Mutating a minibinder against SecB

The target was the bacterial preprotein translocase subunit SecB, or possibly one domain of it. Its site combined an exposed strand, neighbouring helical residues and a loop near the end of the chain. All structures and binding outcomes here came from computational prediction, not measurement.

Target sequence: MNKALQKAIDCLKIRDVYLHSSRASLEDAFEPKYDSDLDKLEVQFKHVVTRSSVLELDEGNRTINLFRVFVELGTRWIISGERKNGDKALEVKAYIEGTMVAEYLMLDDPGPEALNQFAMKNASFHIWPYWREYLTSQSVRMNLPKLVMPTVQFASNQDSD

Starting binder, 63 residues: MADFSNLDIENMTVDGDSVWFDAKPENAFLLVTKIKRIDEDTLHITVYNPDGEEKEFIVKKQR

Predicted structure:
């Protein structure tokens, strides 16, 4: 584990994980509940750190600082085809997407490099269990095939907490 | 299990400003930490895996 990342870990205390925005849809003509060809669906996922920022809150005669990391996640069910020129063509039959925020109390300021390393390397691990639950529940509501996403752990980070 | 030797650009789709990965057990937690647009069809991305490895890819939109 690099020193910048360890510095951020020492300075940040998880405060919340929440859904900032979401969207989900079935294609207008797609009826997964009655579709006999669900096994022909292919699945794709998206997982990206989009931004991070420090938010200063006024708490009476003191200020506190929150570090917030925004992570965009998505799953979509597709059918692949071919175009006349041989290129692939994708038809999106359904999608579930969201932006989740990992929010941390800054106990001290580790500096911008350390915060950036944490945003890129740690925040998604804290968000992942919430995304797993969200994806599963929305898939059931939409009659989509259930996906079991694996649990994930930072092996190098496991004992230092 | 999350091994970059099994990850290539054939398993990635550019759609607008996003990159989508084909869902496989080894790809379940692949994190894009950086996206840079090279041109209207091409993204340069940095991908991070659970083992702490990073790799860069140039991914082109397929029409």
């Amino acid at each position: 584990m690099n020193k910048a990342l360890q510095k951020a870990i020492d300075c940040l205390k998880i405060r919340d994980v929440y859904l900032h925005s979401s969207r989900a849809s079935l294609e207008d003509a797609f009826e997964p509940k009655y579709d006999s060809d669900l096994d022909k669906l292919e699945v794709q996922f998206k997982h990206v750190v989009t931004r991070s920022s420090v938010l200063e809150l006024d708490e009476g005669n003191r200020t506190i600082n929150l570090f917030r990391v925004f992570v965009e996640l998505g799953t979509r069910w597709i059918i692949s085809g071919e175009r006349k020129n041989g290129d692939k063509a994708l038809e999106v039959k359904a999608y579930i997407e969201g932006t989740m925020v990992a929010e941390y109390l800054m106990l001290d300021d580790p500096g911008p490099e350390a915060l950036n390393q944490f945003a890129m390397k740690n925040a998604s691990f804290h968000i992942w269990p919430y995304w797993r639950e969200y994806l599963t529940s929305q898939s059931v509501r939409m009659n989509l095939p259930k996906l079991v996403m694996p649990t994930v752990q930072f092996a190098s980070n496991q004992d230092s907490d | 299990m999350a091994d970059f030797s099994n990850l290539d650009i054939e398993n990635m789709t550019v759609d607008g400003d996003s990159v989508w990965f084909d869902a496989k057990p080894e790809n379940a937690f692949l994190l894009v930490t950086k996206i840079k647009r090279i041109d209207e069809d091409t993204l340069h991305i940095t991908v991070y895996n659970p083992d702490g490895e990073e790799k860069e890819f140039i991914v082109k939109k397929q029409r």

In the starting model, binder Phe21, Ala23 and Val32 formed backbone hydrogen bonds along the target strand from Val43 to Val49. Binder Trp20 lay across the target's sheet, with Thr13, Asp15 and Asp22 making polar contacts nearby, while binder Phe29 sat where the strand, helix and loop met. Each step mutated the reference, meaning the best design so far, and only improvements were carried forward.

The first step changed binder Ala28, a loop residue resting against target Pro150, to Phe. With this mutation, the predicted complex seemed more loosely bound. The ring added target Phe45, but binder Phe29 traded target His47, Ser124 and Phe125 for Pro150 and Thr151. Unseating that neighbour probably cost more than the new contacts gave.

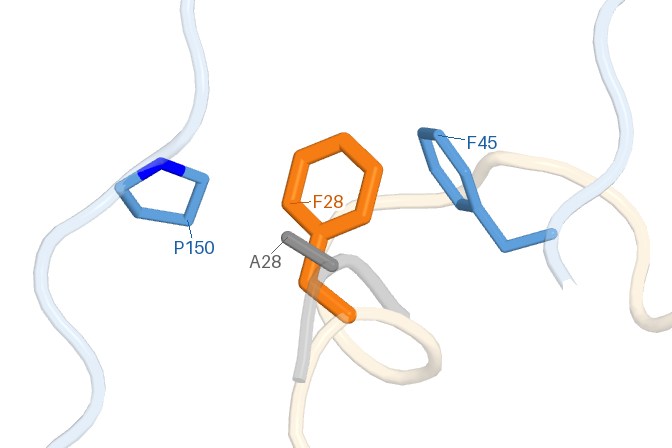
Ala28 to Phe beside target Phe45 and Pro150, with the old side chain gray, the new one orange and target residues blue. Throughout, dashed lines are the polar contacts of just the one model drawn; the text counts only contacts that most of the models share.

Next, the same Ala28, next to target Pro150, became Leu. The computed verdict for binding was impairment. Leucine also reached target Phe45, and binder Phe29 again lost target His47, Ser124 and Phe125, suggesting the same poor exchange.

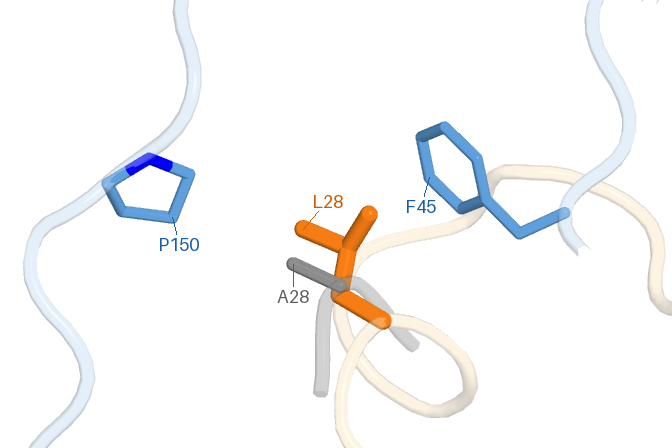
Ala28 to Leu beside target Phe45 and Pro150.

Binder Phe29 to Tyr altered the loop residue that touched target His47, Ser124, Phe125, Trp128 and Val152. The model suggested a looser binder than the reference. Tyrosine kept only Trp128 and Val152, perhaps because its hydroxyl could not be accommodated with the ring in its original seat.

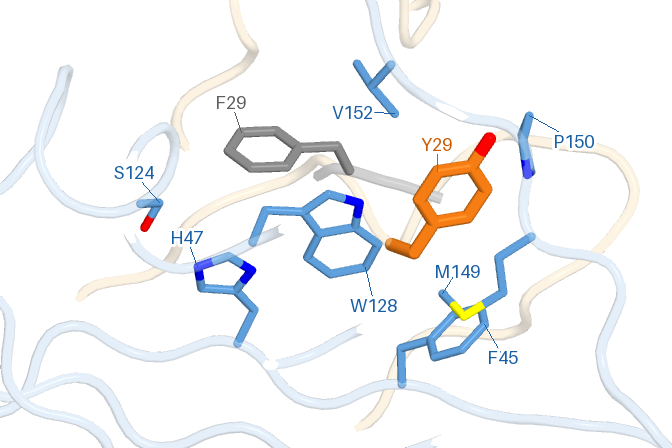
Phe29 to Tyr among target residues including His47, Ser124, Trp128 and Val152.

Binder Ala28 to Trp returned to the position beside target Pro150. It had no clear effect on predicted binding. The indole touched target Phe45, Met149 and Pro150, and binder Phe29 kept its partners. Bulk at position 28 therefore seemed tolerable when it left Phe29 in place, though the reference kept alanine.

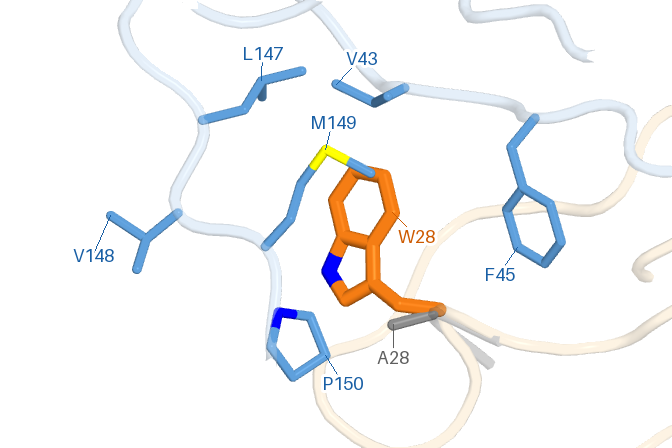
Ala28 to Trp near target Phe45, Met149 and Pro150.

Binder Asp22, which hydrogen-bonded to target Gln44 from the second strand, became Asn. The modelled complex seemed about as tightly bound. The neutral amide kept that bond and leaned on Gln44, so the charge appeared dispensable. Nearby, binder Ala23 lost target Val43, while binder Ala28 exchanged target Pro150 for Phe45, Trp128 and Met149.

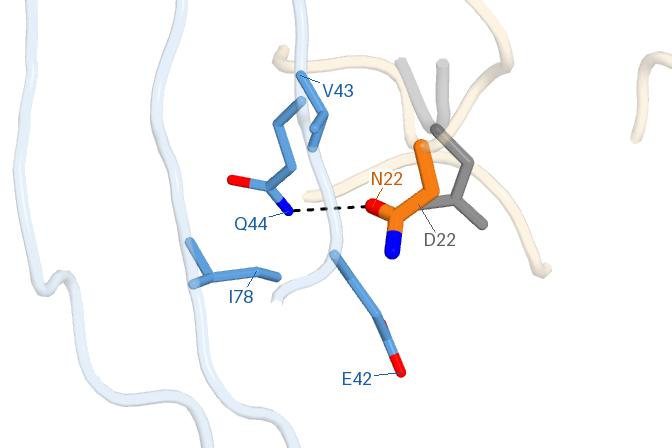
Asp22 to Asn near target Glu42, Val43, Gln44 and Ile78.

Binder Leu31 to Val shortened a third-strand side chain that touched target His47, Val48, Val49 and Ser124. The predicted verdict was improvement, and this design became the reference. Valine retained only His47, so the contacts did not explain the gain. One possibility is that valine, which branches at its beta carbon and favors strands, steadied the backbone that paired with the target.

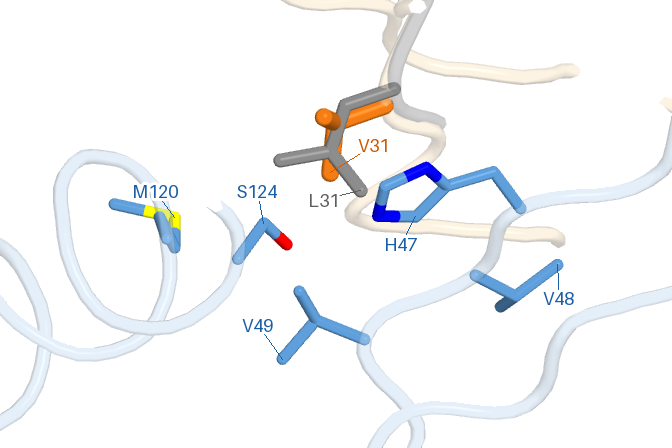
Leu31 to Val near target His47, Val48, Val49, Met120 and Ser124.

With Val31 in place, binder Ala28 to Gly removed the methyl group beside target Pro150. This weakened predicted binding. Glycine made no lasting contact with the target, although binder Pro50 gained target Phe125. Lost packing and a more flexible loop could both have contributed.

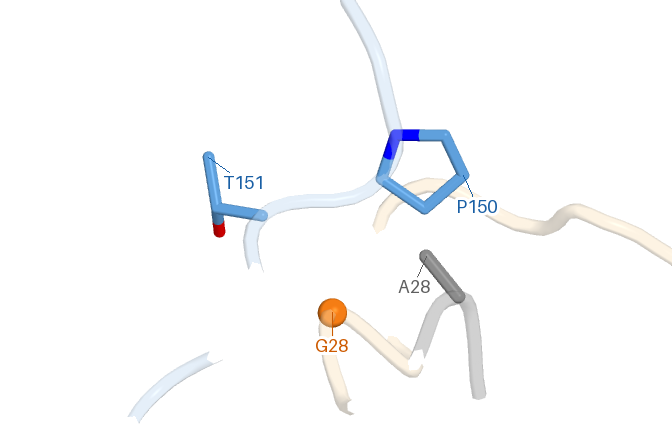
Ala28 to Gly near target Pro150 and Thr151, with the old binder laid onto the new pose.

Binder Ile35, on the third strand against target Val48, became Leu. The predicted complex seemed far more loosely bound. Leucine found no stable partner, and binder Thr13 lost target Leu90, while binder Pro50 gained target Phe125. Since these side chains are the same size, the likely cause was branching, which affects both fit and strand preference.

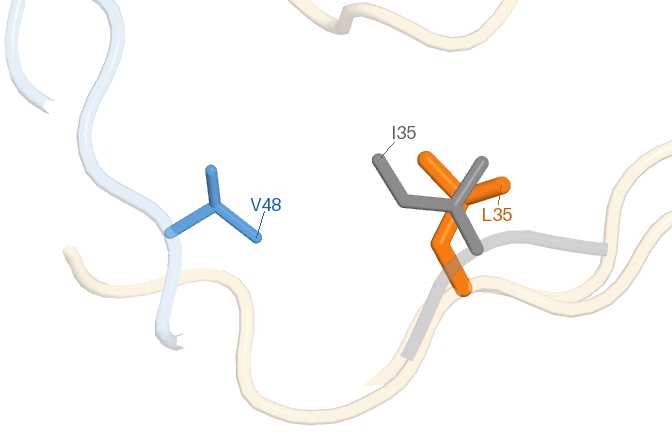
Ile35 to Leu beside target Val48.

Binder Trp20 to Arg replaced the second-strand ring that covered target Gln44 to Lys46, Gly74 to Arg76, and Glu97. The computed verdict was severe impairment. The binder could no longer be placed reliably, so no new contacts could be read. Arginine probably lacked the broad, flat surface this patch suited, and would have brought positive charge near target Lys46 and Arg76.

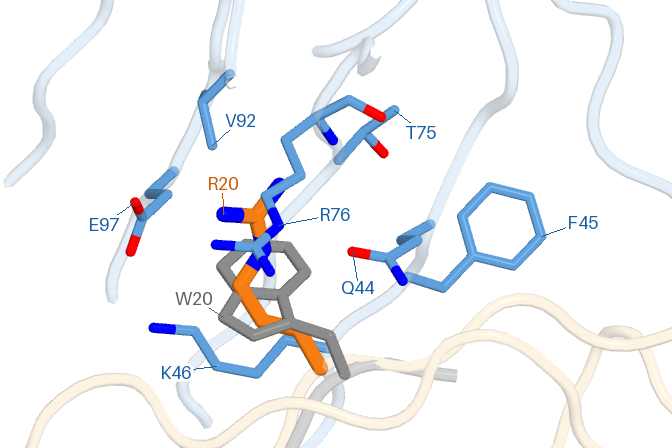
Trp20 to Arg laid onto the earlier design's pose, near target Gln44, Lys46, Arg76 and Glu97.

Binder Ala23 to Ser changed a loop residue that touched target Val43 and Phe45 and paired with the Val43 backbone. The prediction was a looser binder than the reference. Serine kept those contacts and added a hydrogen bond to the same backbone, leaving the loss unexplained by contacts alone. Stripping water from its hydroxyl may have cost more than the bond repaid.

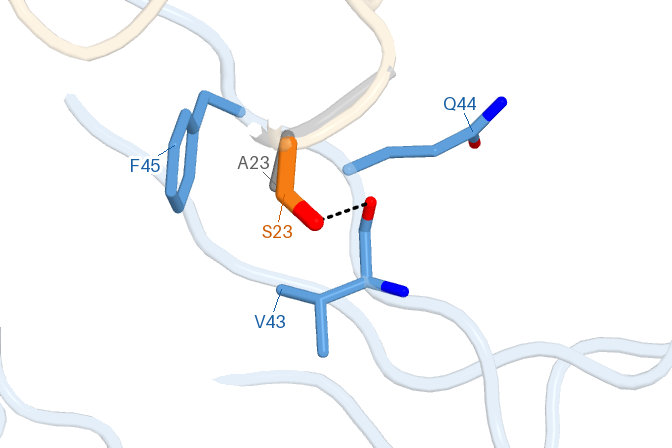
Ala23 to Ser beside target Val43, Gln44 and Phe45.

Binder Thr13, on the first strand, hydrogen-bonded to target Gln44 and touched Leu90. Mutating it to Gly greatly weakened predicted binding. Both interactions vanished, and a new hydrogen bond from binder Ser18 to target Lys46 did not compensate. Glycine may also have loosened the strand itself.

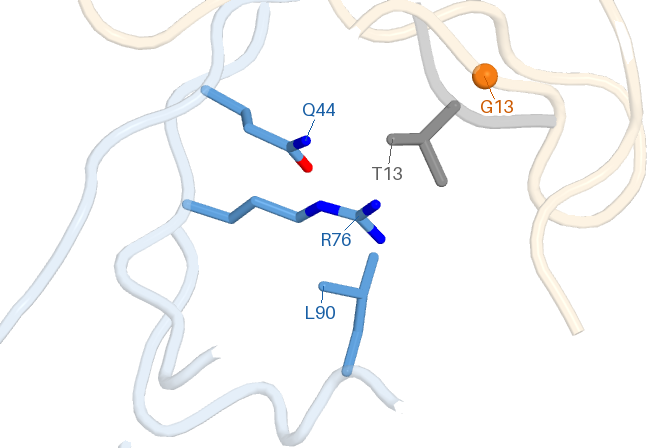
Thr13 to Gly near target Gln44, Arg76 and Leu90.

Binder Tyr48, lying against target Lys121 from the fourth strand, became Val. The modelled complex seemed more tightly bound, and this mutation joined Val31 in the reference. The valine only grazed target Met120 and Lys121, while binder Glu54 formed a salt bridge with that lysine. Removing the ring may have made room for the pairing, though valine's strand preference could have mattered as much or more.

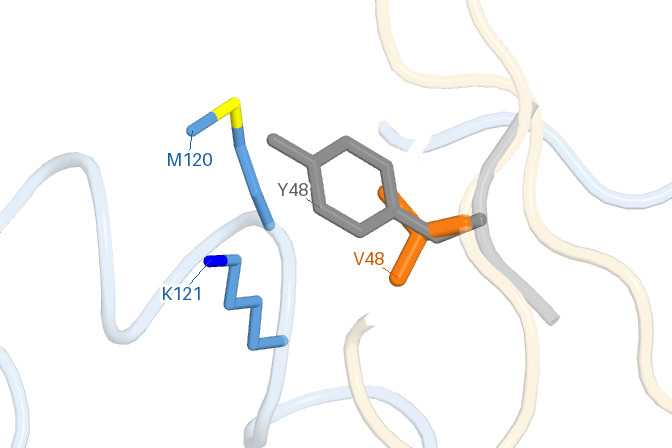
Tyr48 to Val beside target Met120 and Lys121.

Binder Thr33 to Val swapped a hydroxyl for a methyl on the third strand, where threonine touched target Met120. The predicted verdict was severe impairment. Val33 formed backbone bonds with target His47 and Val49, the partners of binder Val32 in the reference, suggesting that the strand had slipped in register. Binder Ala23 also lost target Val43, and binder Thr13 lost target Leu90.

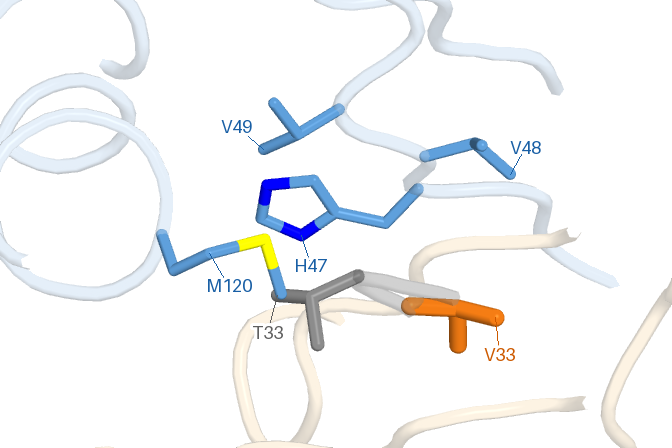
Thr33 to Val near target His47, Val48, Val49 and Met120.

Binder Phe21, whose backbone paired with target Phe45 from the second strand, became Ile. The result was predicted to be neither tighter nor looser than the reference. The backbone bond survived, as expected of an interaction that needs no ring. The bridge from binder Glu54 to target Lys121 disappeared, hinting that it was not essential.

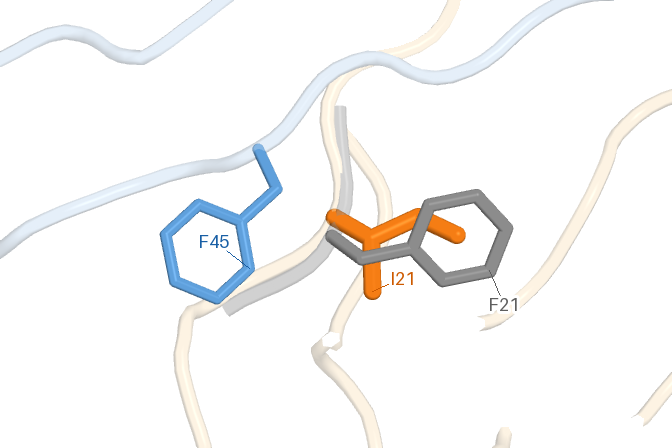
Phe21 to Ile beside target Phe45.

Binder Thr33 to Ile revisited the contact with target Met120. It sharply weakened predicted binding. Isoleucine still touched Met120, but binder Ala23 lost target Val43 and binder Ala28 lost target Pro150, as Phe21 and Ala28 settled against target Phe45. Valine and isoleucine both preserve threonine's branching, so its hydroxyl probably helped maintain the binder's alignment.

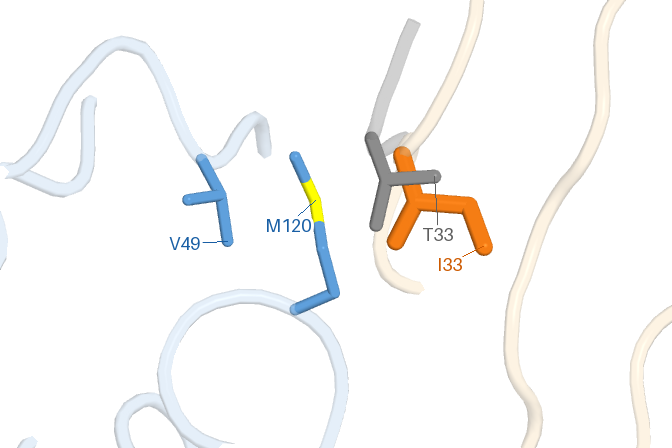
Thr33 to Ile near target Val49 and Met120.

Binder Asp51 to Lys reversed the charge of a loop residue that only brushed target Ala155. The predicted complex seemed just as tightly bound. Lysine made fuller contact with Ala155, but this position was probably too peripheral to matter much.

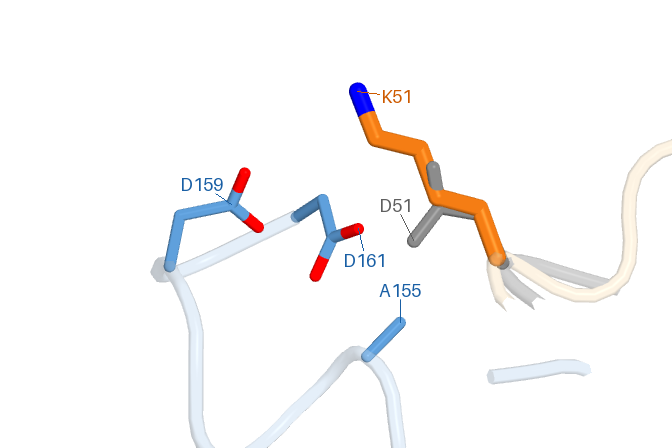
Asp51 to Lys near target Ala155, Asp159 and Asp161.

Binder Leu30, a loop residue in marginal contact with target His47, became Ile. The computed verdict was essentially no change. Isoleucine touched His47 just as lightly, suggesting that the target hardly sensed the difference in shape.

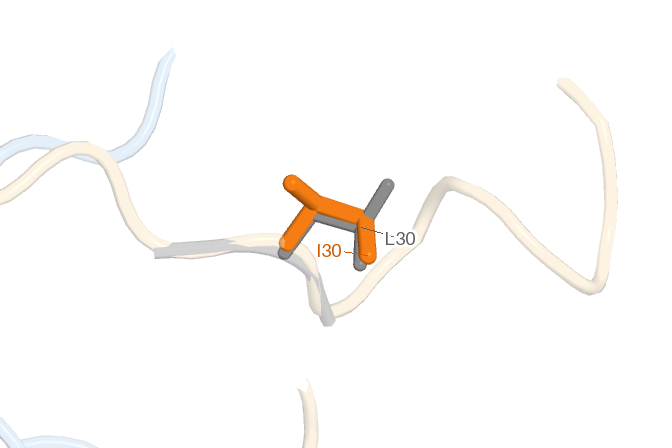
Leu30 to Ile, with no target residue close enough to be drawn.

The best design overall carried Leu31 to Val and Tyr48 to Val. It was predicted to bind better than the starting design, and its interface was modelled with confidence.

Final binder: MADFSNLDIENMTVDGDSVWFDAKPENAFLVVTKIKRIDEDTLHITVVNPDGEEKEFIVKKQR

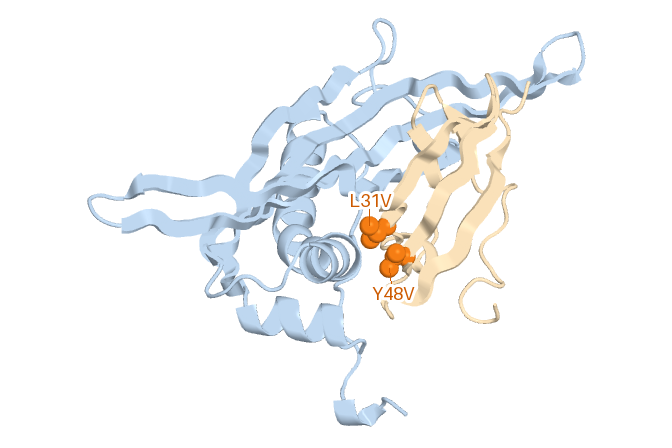
The whole final complex, with the target pale blue, the binder pale orange and the mutated binder side chains Val31 and Val48 as orange spheres.

Taken together, the predictions favored a binder that paired its backbone with target Val43 to Val49 through positions 21, 23 and 32, supported by aromatic anchors: Trp20 across the target's sheet and Phe29 against target His47, Ser124, Phe125, Trp128 and Val152. They favored threonine at binder position 13, facing target Gln44 and Leu90, and at 33, facing target Met120. Beta-branched residues suited binder positions 31, 35 and 48, although Ile35 was no longer a steady contact in the final model. Alanine suited binder positions 23 and 28, while 21, 22, 30 and 51 tolerated the substitutions tried.

The predictions disfavored arginine at binder position 20, added hydroxyls at 23 or 29, glycine at 13 or 28, leucine at 35, valine or isoleucine at 33, and side chains at 28 that displaced Phe29. Keeping the strands aligned and the anchors seated appeared to matter more to this target than adding contacts.